A phenylalanine on a helix of the target, a DUF4898 domain-containing protein from Acidianus, formed the centre of an aromatic patch beside a lysine-rich strand. The starting nanobody covered the patch mainly with CDR1 and CDR2 and laid CDR3 along the strand.

Target sequence: MVYAVVTLIENCGKIKKVPPSLITNYEKFLNFFLPKNLQSLTVILPYEMMDESEKIREAVMKARPSCVVKILVDKDSKEIVFCL

Starting nanobody: EVQLVESGGGLVQPGGSLTLSCAASGFISSVLFSAWYRQAPGKKRELVAAIKSDGSKLYMDSVKGRFTISRDNAKNSVYLQMNSLRAEDTAVYYCARLGDGYYSEFSWGQGTLVTVSS

A model of the two together, with the target as the first chain:
Amino acid sequence: MVYAVVTLIENCGKIKKVPPSLITNYEKFLNFFLPKNLQSLTVILPYEMMDESEKIREAVMKARPSCVVKILVDKDSKEIVFCL
Amino acid sequence: EVQLVESGGGLVQPGGSLTLSCAASGFISSVLFSAWYRQAPGKKRELVAAIKSDGSKLYMDSVKGRFTISRDNAKNSVYLQMNSLRAEDTAVYYCARLGDGYYSEFSWGQGTLVTVSS
Repeated sequence: MVYAVVTLIENCGKIKKVPPSLITNYEKFLNFFLPKNLQSLTVILPYEMMDESEKIREAVMKARPSCVVKILVDKDSKEIVFCL
Repeated sequence: EVQLVESGGGLVQPGGSLTLSCAASGFISSVLFSAWYRQAPGKKRELVAAIKSDGSKLYMDSVKGRFTISRDNAKNSVYLQMNSLRAEDTAVYYCARLGDGYYSEFSWGQGTLVTVSS
């Protein structure tokens, strides 16, 4: 898990860190936040959010139906990391 | 390092209006979006309004039709026009921005207090 996260971060186009407390509605935020033509997205969640991974995946897929989404969990991260 | 400074908060009666301003200074880079968040006592900070570089806007449902976010790129400033204020709008309002560089995290201002009371 940690090894895969490091590899993906090194291959990211852009990295955006967002504190989890600042997202009260994932569907609204992601629809606004994500580029309209996004083809792939990796979301790296803090460990305490791993139970929310399917909720977040569904919100991304609703906002960008053609986007390939990967959800990872990182026990050292305190913020949500979007790899665009 | 960018610095964000909010102003325009104060005490206003229900139904009143205020304009909040957020001026950016210091090292200013490309902005993905600017936003206003608010935090009432004992509550989590919540998104109020946001504006992207392409001009698209987002509002929380309870402020739609009452609040308007805008920006002036020449002045590196973002504004929140608040009309028809209600008691539940009482909070510290924070300006925030997320950059459009390779690596970005939120930058925050110090906050400005808005009190809506009779």

All structures and shifts in binding were computed, with none tested experimentally. Numbering is sequential along each chain, and edited residues are always the binder's. Each variant was compared with the parent, the best design up to that point.

Round 1 combined Leu58 to Tyr, Gly99 to Ala, Tyr103 to Arg and Ser104 to Thr, and predicted binding was much weaker. In the parent, Tyr103 and Ser104 lay against target Ile15, Lys16 and Lys17. The variant could not be placed reliably. Arginine may have been repelled by the lysines, but no edit was isolated.

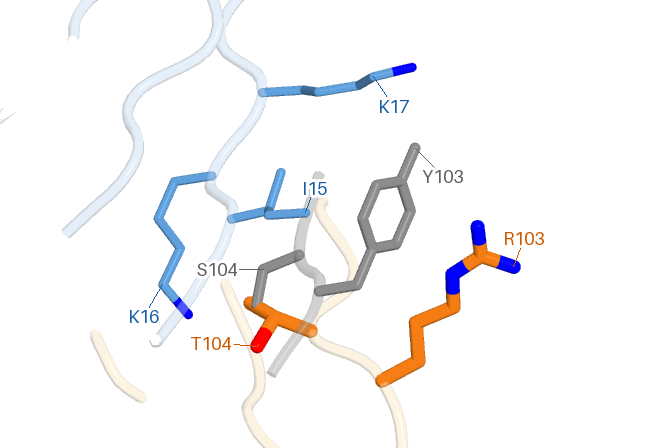
Ser104 to Thr and Tyr103 to Arg, overlaid on the parent's pose by target Ile15, Lys16 and Lys17, with old side chains gray, new ones orange and target residues blue. These views use one predicted model apiece and draw its polar contacts as dashes; the text counts only contacts that most of the models share.

In round 2, Leu58 to Asn gave a far poorer predicted binder. The leucine had rested on target Phe32, and a polar amide plausibly weakened that hydrophobic contact, although the new geometry was uncertain.

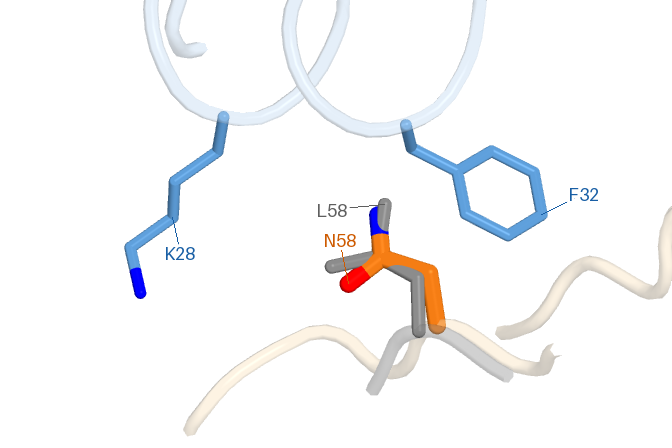
Leu58 to Asn beside target Lys28 and Phe32.

Round 3 made Leu58 to Trp, Tyr103 to Glu and Phe106 to Leu, a set expected to hurt. The old residues had covered target Phe32 and the stretch from Ile15 to Leu22. Without a dependable model, the loss could not be traced to either area.

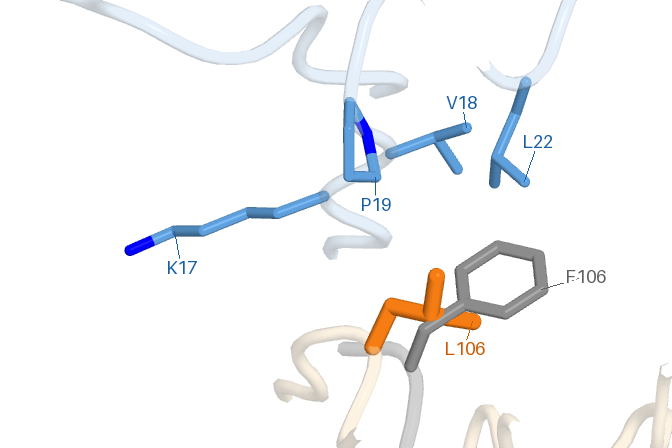
Phe106 to Leu near target Val18, Pro19 and Leu22.

With Leu58 to Val in round 4, predicted binding was weaker. Valine is hydrophobic but shorter and may have reached target Phe32 less well, though no trustworthy pose confirmed this.

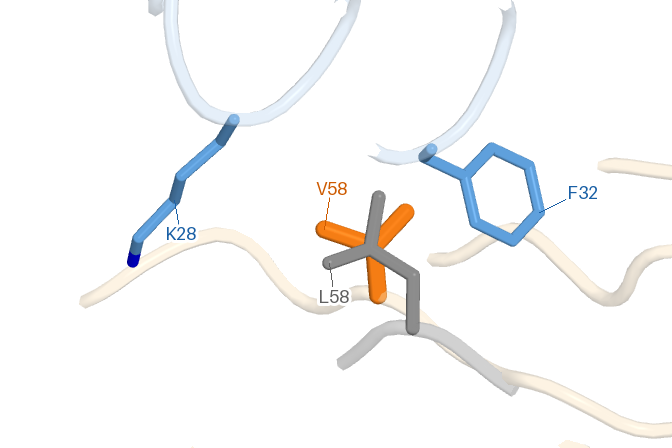
Leu58 to Val beside target Lys28 and Phe32.

Round 5 changed Leu32 to Tyr, and predicted binding was stronger. The tyrosine kept the leucine's contact with target Phe33, hydrogen-bonded to that residue's backbone and also lay against target Lys16. A ring tipped with a hydroxyl seemed to suit this junction of nonpolar and polar surface. Elsewhere, binder Lys52 gained a hydrogen bond to the backbone of target Leu34, the backbone of binder Tyr59 bonded to target Lys28, and binder Asp100 formed a salt bridge with target Lys16. This variant became the parent.

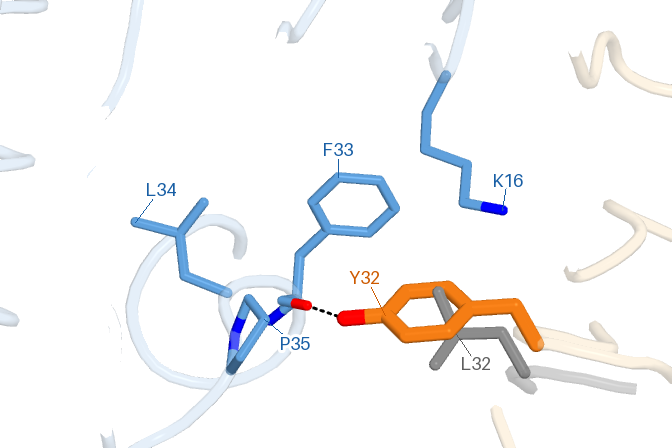
Leu32 to Tyr among target Lys16, Phe33, Leu34 and Pro35.

Tyr102 to Trp, in round 6, left predicted binding about the same. Tryptophan gave up packing against target Gly13 and Ile15 and a hydrogen bond to the Ile9 backbone. It kept the main-chain bond to Ile15, which perhaps mattered more. The parent was retained.

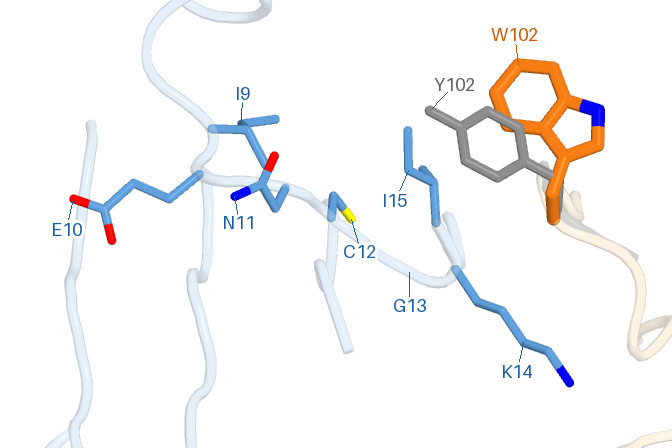
Tyr102 to Trp along target Ile9 to Ile15.

Round 7 made Leu58 to Asn on the new parent, with no appreciable change in predicted binding. Asparagine still met target Phe32 but lost the packing against Lys28. Given round 2, the bonds that arrived with binder Tyr32 may have made this position more forgiving. The edit was not kept.

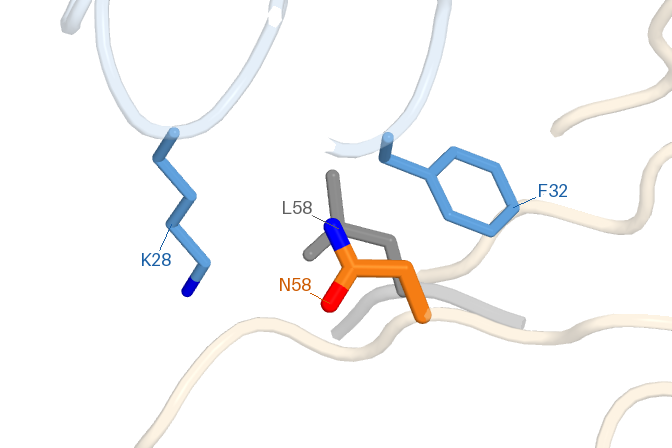
Leu58 to Asn with target Lys28 and Phe32.

In round 8, Ile51 to Val was expected neither to help nor to hurt. Both residues only grazed target Phe32, and the parent stood.

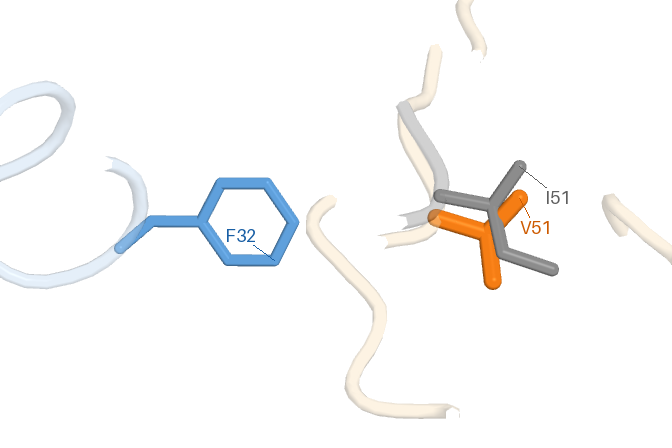
Ile51 to Val near target Phe32.

Round 9 joined Lys52 to Met, Ser56 to Met, Gly99 to Tyr and Tyr103 to Ile, producing a much poorer predicted binder. Lys52 had hydrogen-bonded to the backbone of target Phe32, Phe33 and Leu34, where the helix ends. Methionine cannot donate such bonds, a possible cause, but the variant had several edits and no reliable pose.

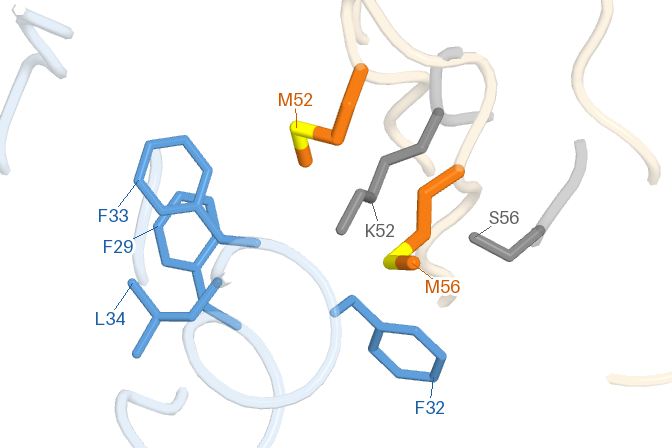
Lys52 to Met and Ser56 to Met by target Phe29, Phe32, Phe33 and Leu34.

Lys57 to Thr, in round 10, made little difference to predicted binding and was not carried forward. Either residue had only marginal contact with target Phe32.

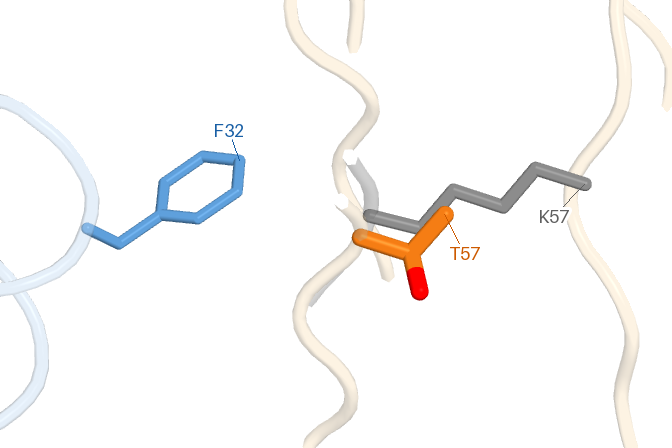
Lys57 to Thr near target Phe32.

Round 11 tested Gly99 to Tyr alone, which was expected to hurt. The backbone bond to target Lys16 survived, but binder Asp100 lost its backbone bond to target Lys14, and binder Glu105 no longer packed against target Lys17. Glycine's flexibility may have helped its neighbours settle onto the strand.

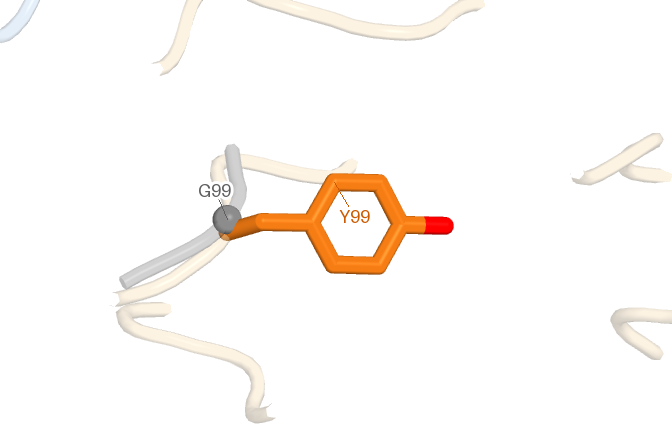
Gly99 to Tyr, with no target residue near enough to draw.

Round 12 brought Leu98 to Ile, Gly101 to Asp and Tyr102 to Val, yielding a better predicted binder and the next parent. Isoleucine kept the packing against target Lys16 and Phe33, Asp101 lost the glycine's backbone bond to target Lys16, and valine retained only the main-chain bond to target Ile15. Binder Phe106 newly reached target Phe33, but the contacts did not clearly explain the gain.

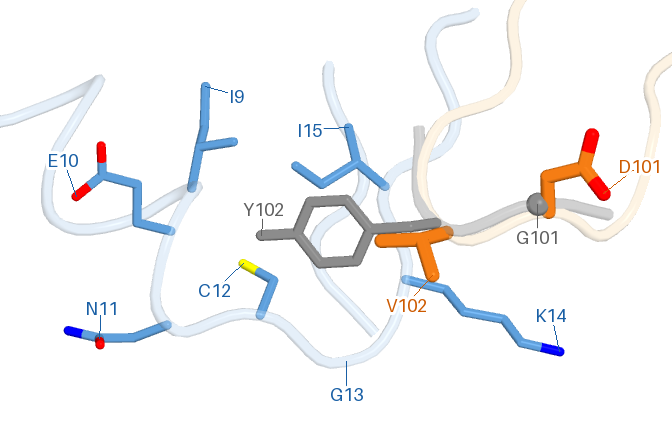
Tyr102 to Val and Gly101 to Asp along target Ile9 to Ile15.

After Phe33 to Tyr, Asp101 to Gly and Val102 to Tyr in round 13, predicted binding was essentially unchanged. Binder Tyr33 met target Phe29, Phe32 and Phe33 as its predecessor had, position 101 stayed peripheral, and Tyr102 added contact with target Gly13. None of these edits was adopted here.

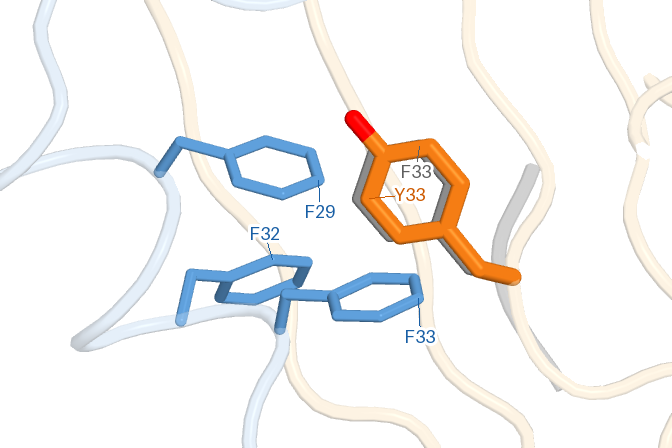
Binder Phe33 to Tyr against target Phe29, Phe32 and Phe33.

Round 14 combined Tyr32 to Arg, Leu58 to Asp, Ser104 to Phe and Phe106 to Tyr, and predicted binding was far weaker. No credible complex emerged. Charges had replaced side chains resting on target Phe32 and Phe33, and a bulky ring had replaced the serine paired with target Ile15 and Lys17. Either could have disrupted the fit.

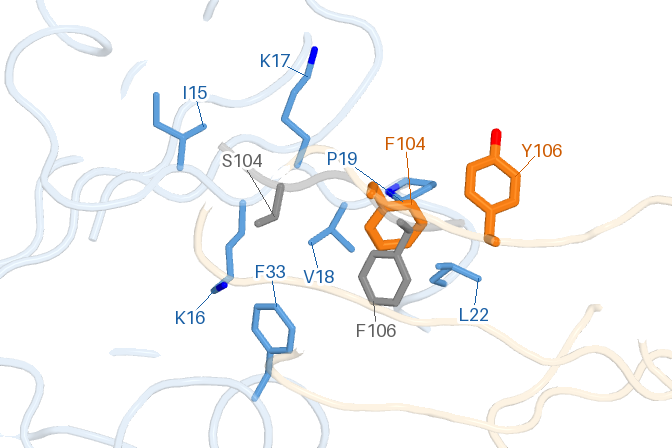
Ser104 to Phe and Phe106 to Tyr, overlaid on the parent's pose by target Ile15 to Pro19, Leu22 and Phe33.

In round 15, Phe33 to Tyr, Ile98 to Leu, Asp101 to Gly and Phe106 to Val were together expected to help, and the variant became the parent. Binder Tyr33 added target Leu22 to its aromatic contacts. Val106 gave up target Phe33 but still covered Val18, Pro19 and Leu22, and it gained a main-chain bond to target Lys17. The smaller side chain may have let CDR3 pair further along the strand, though its share was not isolated. The reversions at 98 and 101 changed their contacts little.

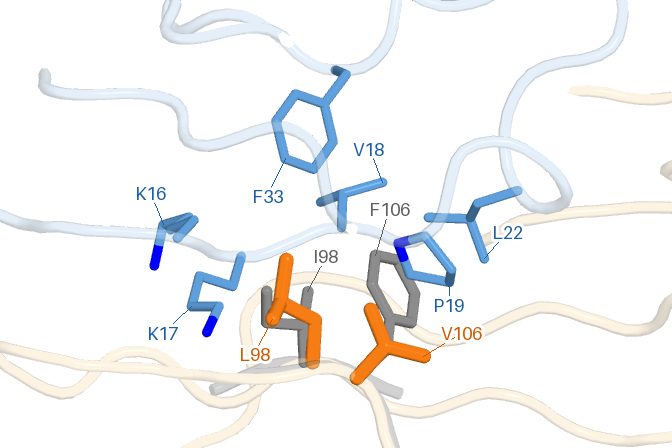
Phe106 to Val and Ile98 to Leu by target Lys16 to Pro19, Leu22 and Phe33.

Leu98 to Val, in round 16, made predicted binding much weaker. Leucine, like isoleucine earlier, had packed against target Lys16 and Phe33, whereas valine merely brushed Lys16 and Lys17. Binder Tyr33 also lost target Phe29, and binder Tyr37 and Lys52 lost hydrogen bonds to the target backbone. Valine was probably too short to bridge strand and helix.

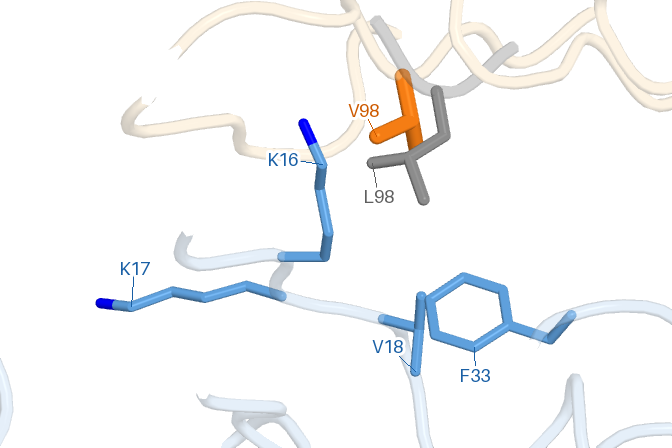
Leu98 to Val among target Lys16, Lys17, Val18 and Phe33.

Round 17 made Tyr33 to Phe, Lys57 to Thr and Glu105 to Ser, giving a poorer predicted binder. The ring at 33 lost contact with target Phe33. Serine removed a negative charge near target Glu79 but also the packing against target Lys17. Since Lys57 to Thr had been neutral earlier, the other edits were the likelier causes.

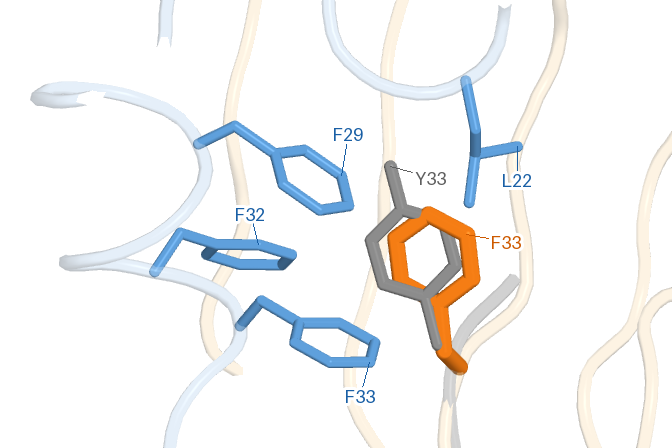
Binder Tyr33 to Phe against target Leu22, Phe29, Phe32 and Phe33.

Lys57 to Leu, Leu58 to Glu and Asp100 to Tyr, in round 18, were expected to hurt greatly. Tyrosine could not replace the aspartate's salt bridges to target Lys14 and Lys16, and glutamate put a charge where leucine had met target Phe32. Both explanations remained tentative because the pose was unresolved.

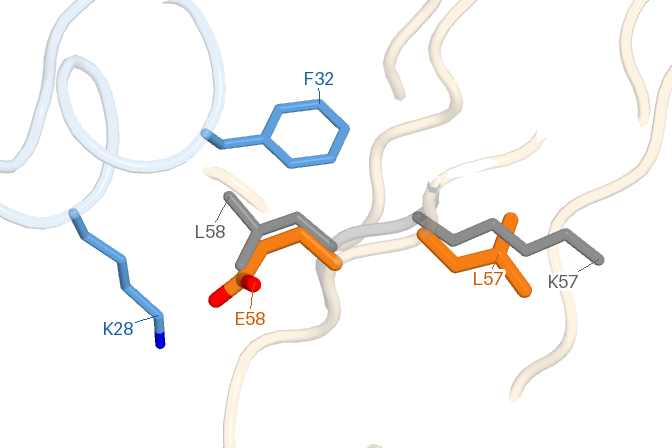
Leu58 to Glu and Lys57 to Leu beside target Lys28 and Phe32.

Round 19 introduced Tyr33 to Ile, Gly99 to Glu, Val102 to Pro and Val106 to Phe, and predicted binding was far weaker. Isoleucine touched only target Phe33, and neighbouring binder Tyr32 lost its hold on target Lys16 and Phe33. Proline kept the main-chain bond to target Ile15, but positions 99 and 106 lost theirs to target Lys16 and Lys17. Both halves of the interface appeared to loosen.

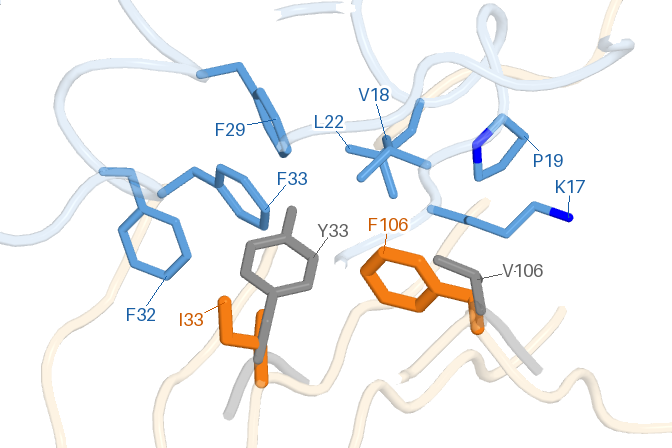
Val106 to Phe and Tyr33 to Ile near target Val18, Leu22, Phe29, Phe32 and Phe33.

The best design overall came from round 15 and was a far better predicted binder than the start. It carried Leu32 to Tyr, Phe33 to Tyr, Tyr102 to Val and Phe106 to Val.

Final nanobody: EVQLVESGGGLVQPGGSLTLSCAASGFISSVYYSAWYRQAPGKKRELVAAIKSDGSKLYMDSVKGRFTISRDNAKNSVYLQMNSLRAEDTAVYYCARLGDGVYSEVSWGQGTLVTVSS

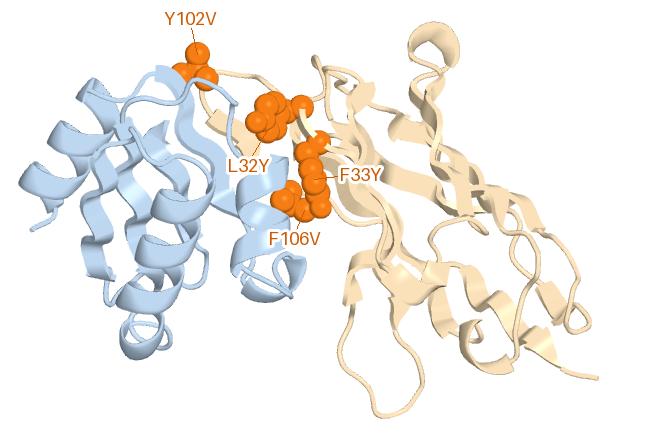
The final complex, with the target pale blue, the binder pale orange and side chains that differ from the start as orange spheres.

Around target Phe29, Phe32 and Phe33, the predictions favored a binder offering both packing and backbone hydrogen bonds: tyrosines at 32 and 33, lysine at 52, leucine as the safest choice at 58, and leucine or isoleucine at 98. Along the target strand they favored main-chain pairing by CDR3, with flexible Gly99, acidic Asp100 facing the lysines, small Ser104 and compact valines at 102 and 106, although 102 also tolerated rings. The clearest things to avoid were a shorter side chain at 98 and bulk at 99. Combined edits also suggested avoiding new charges against the aromatic patch and the removal of binder Lys52 or Asp100.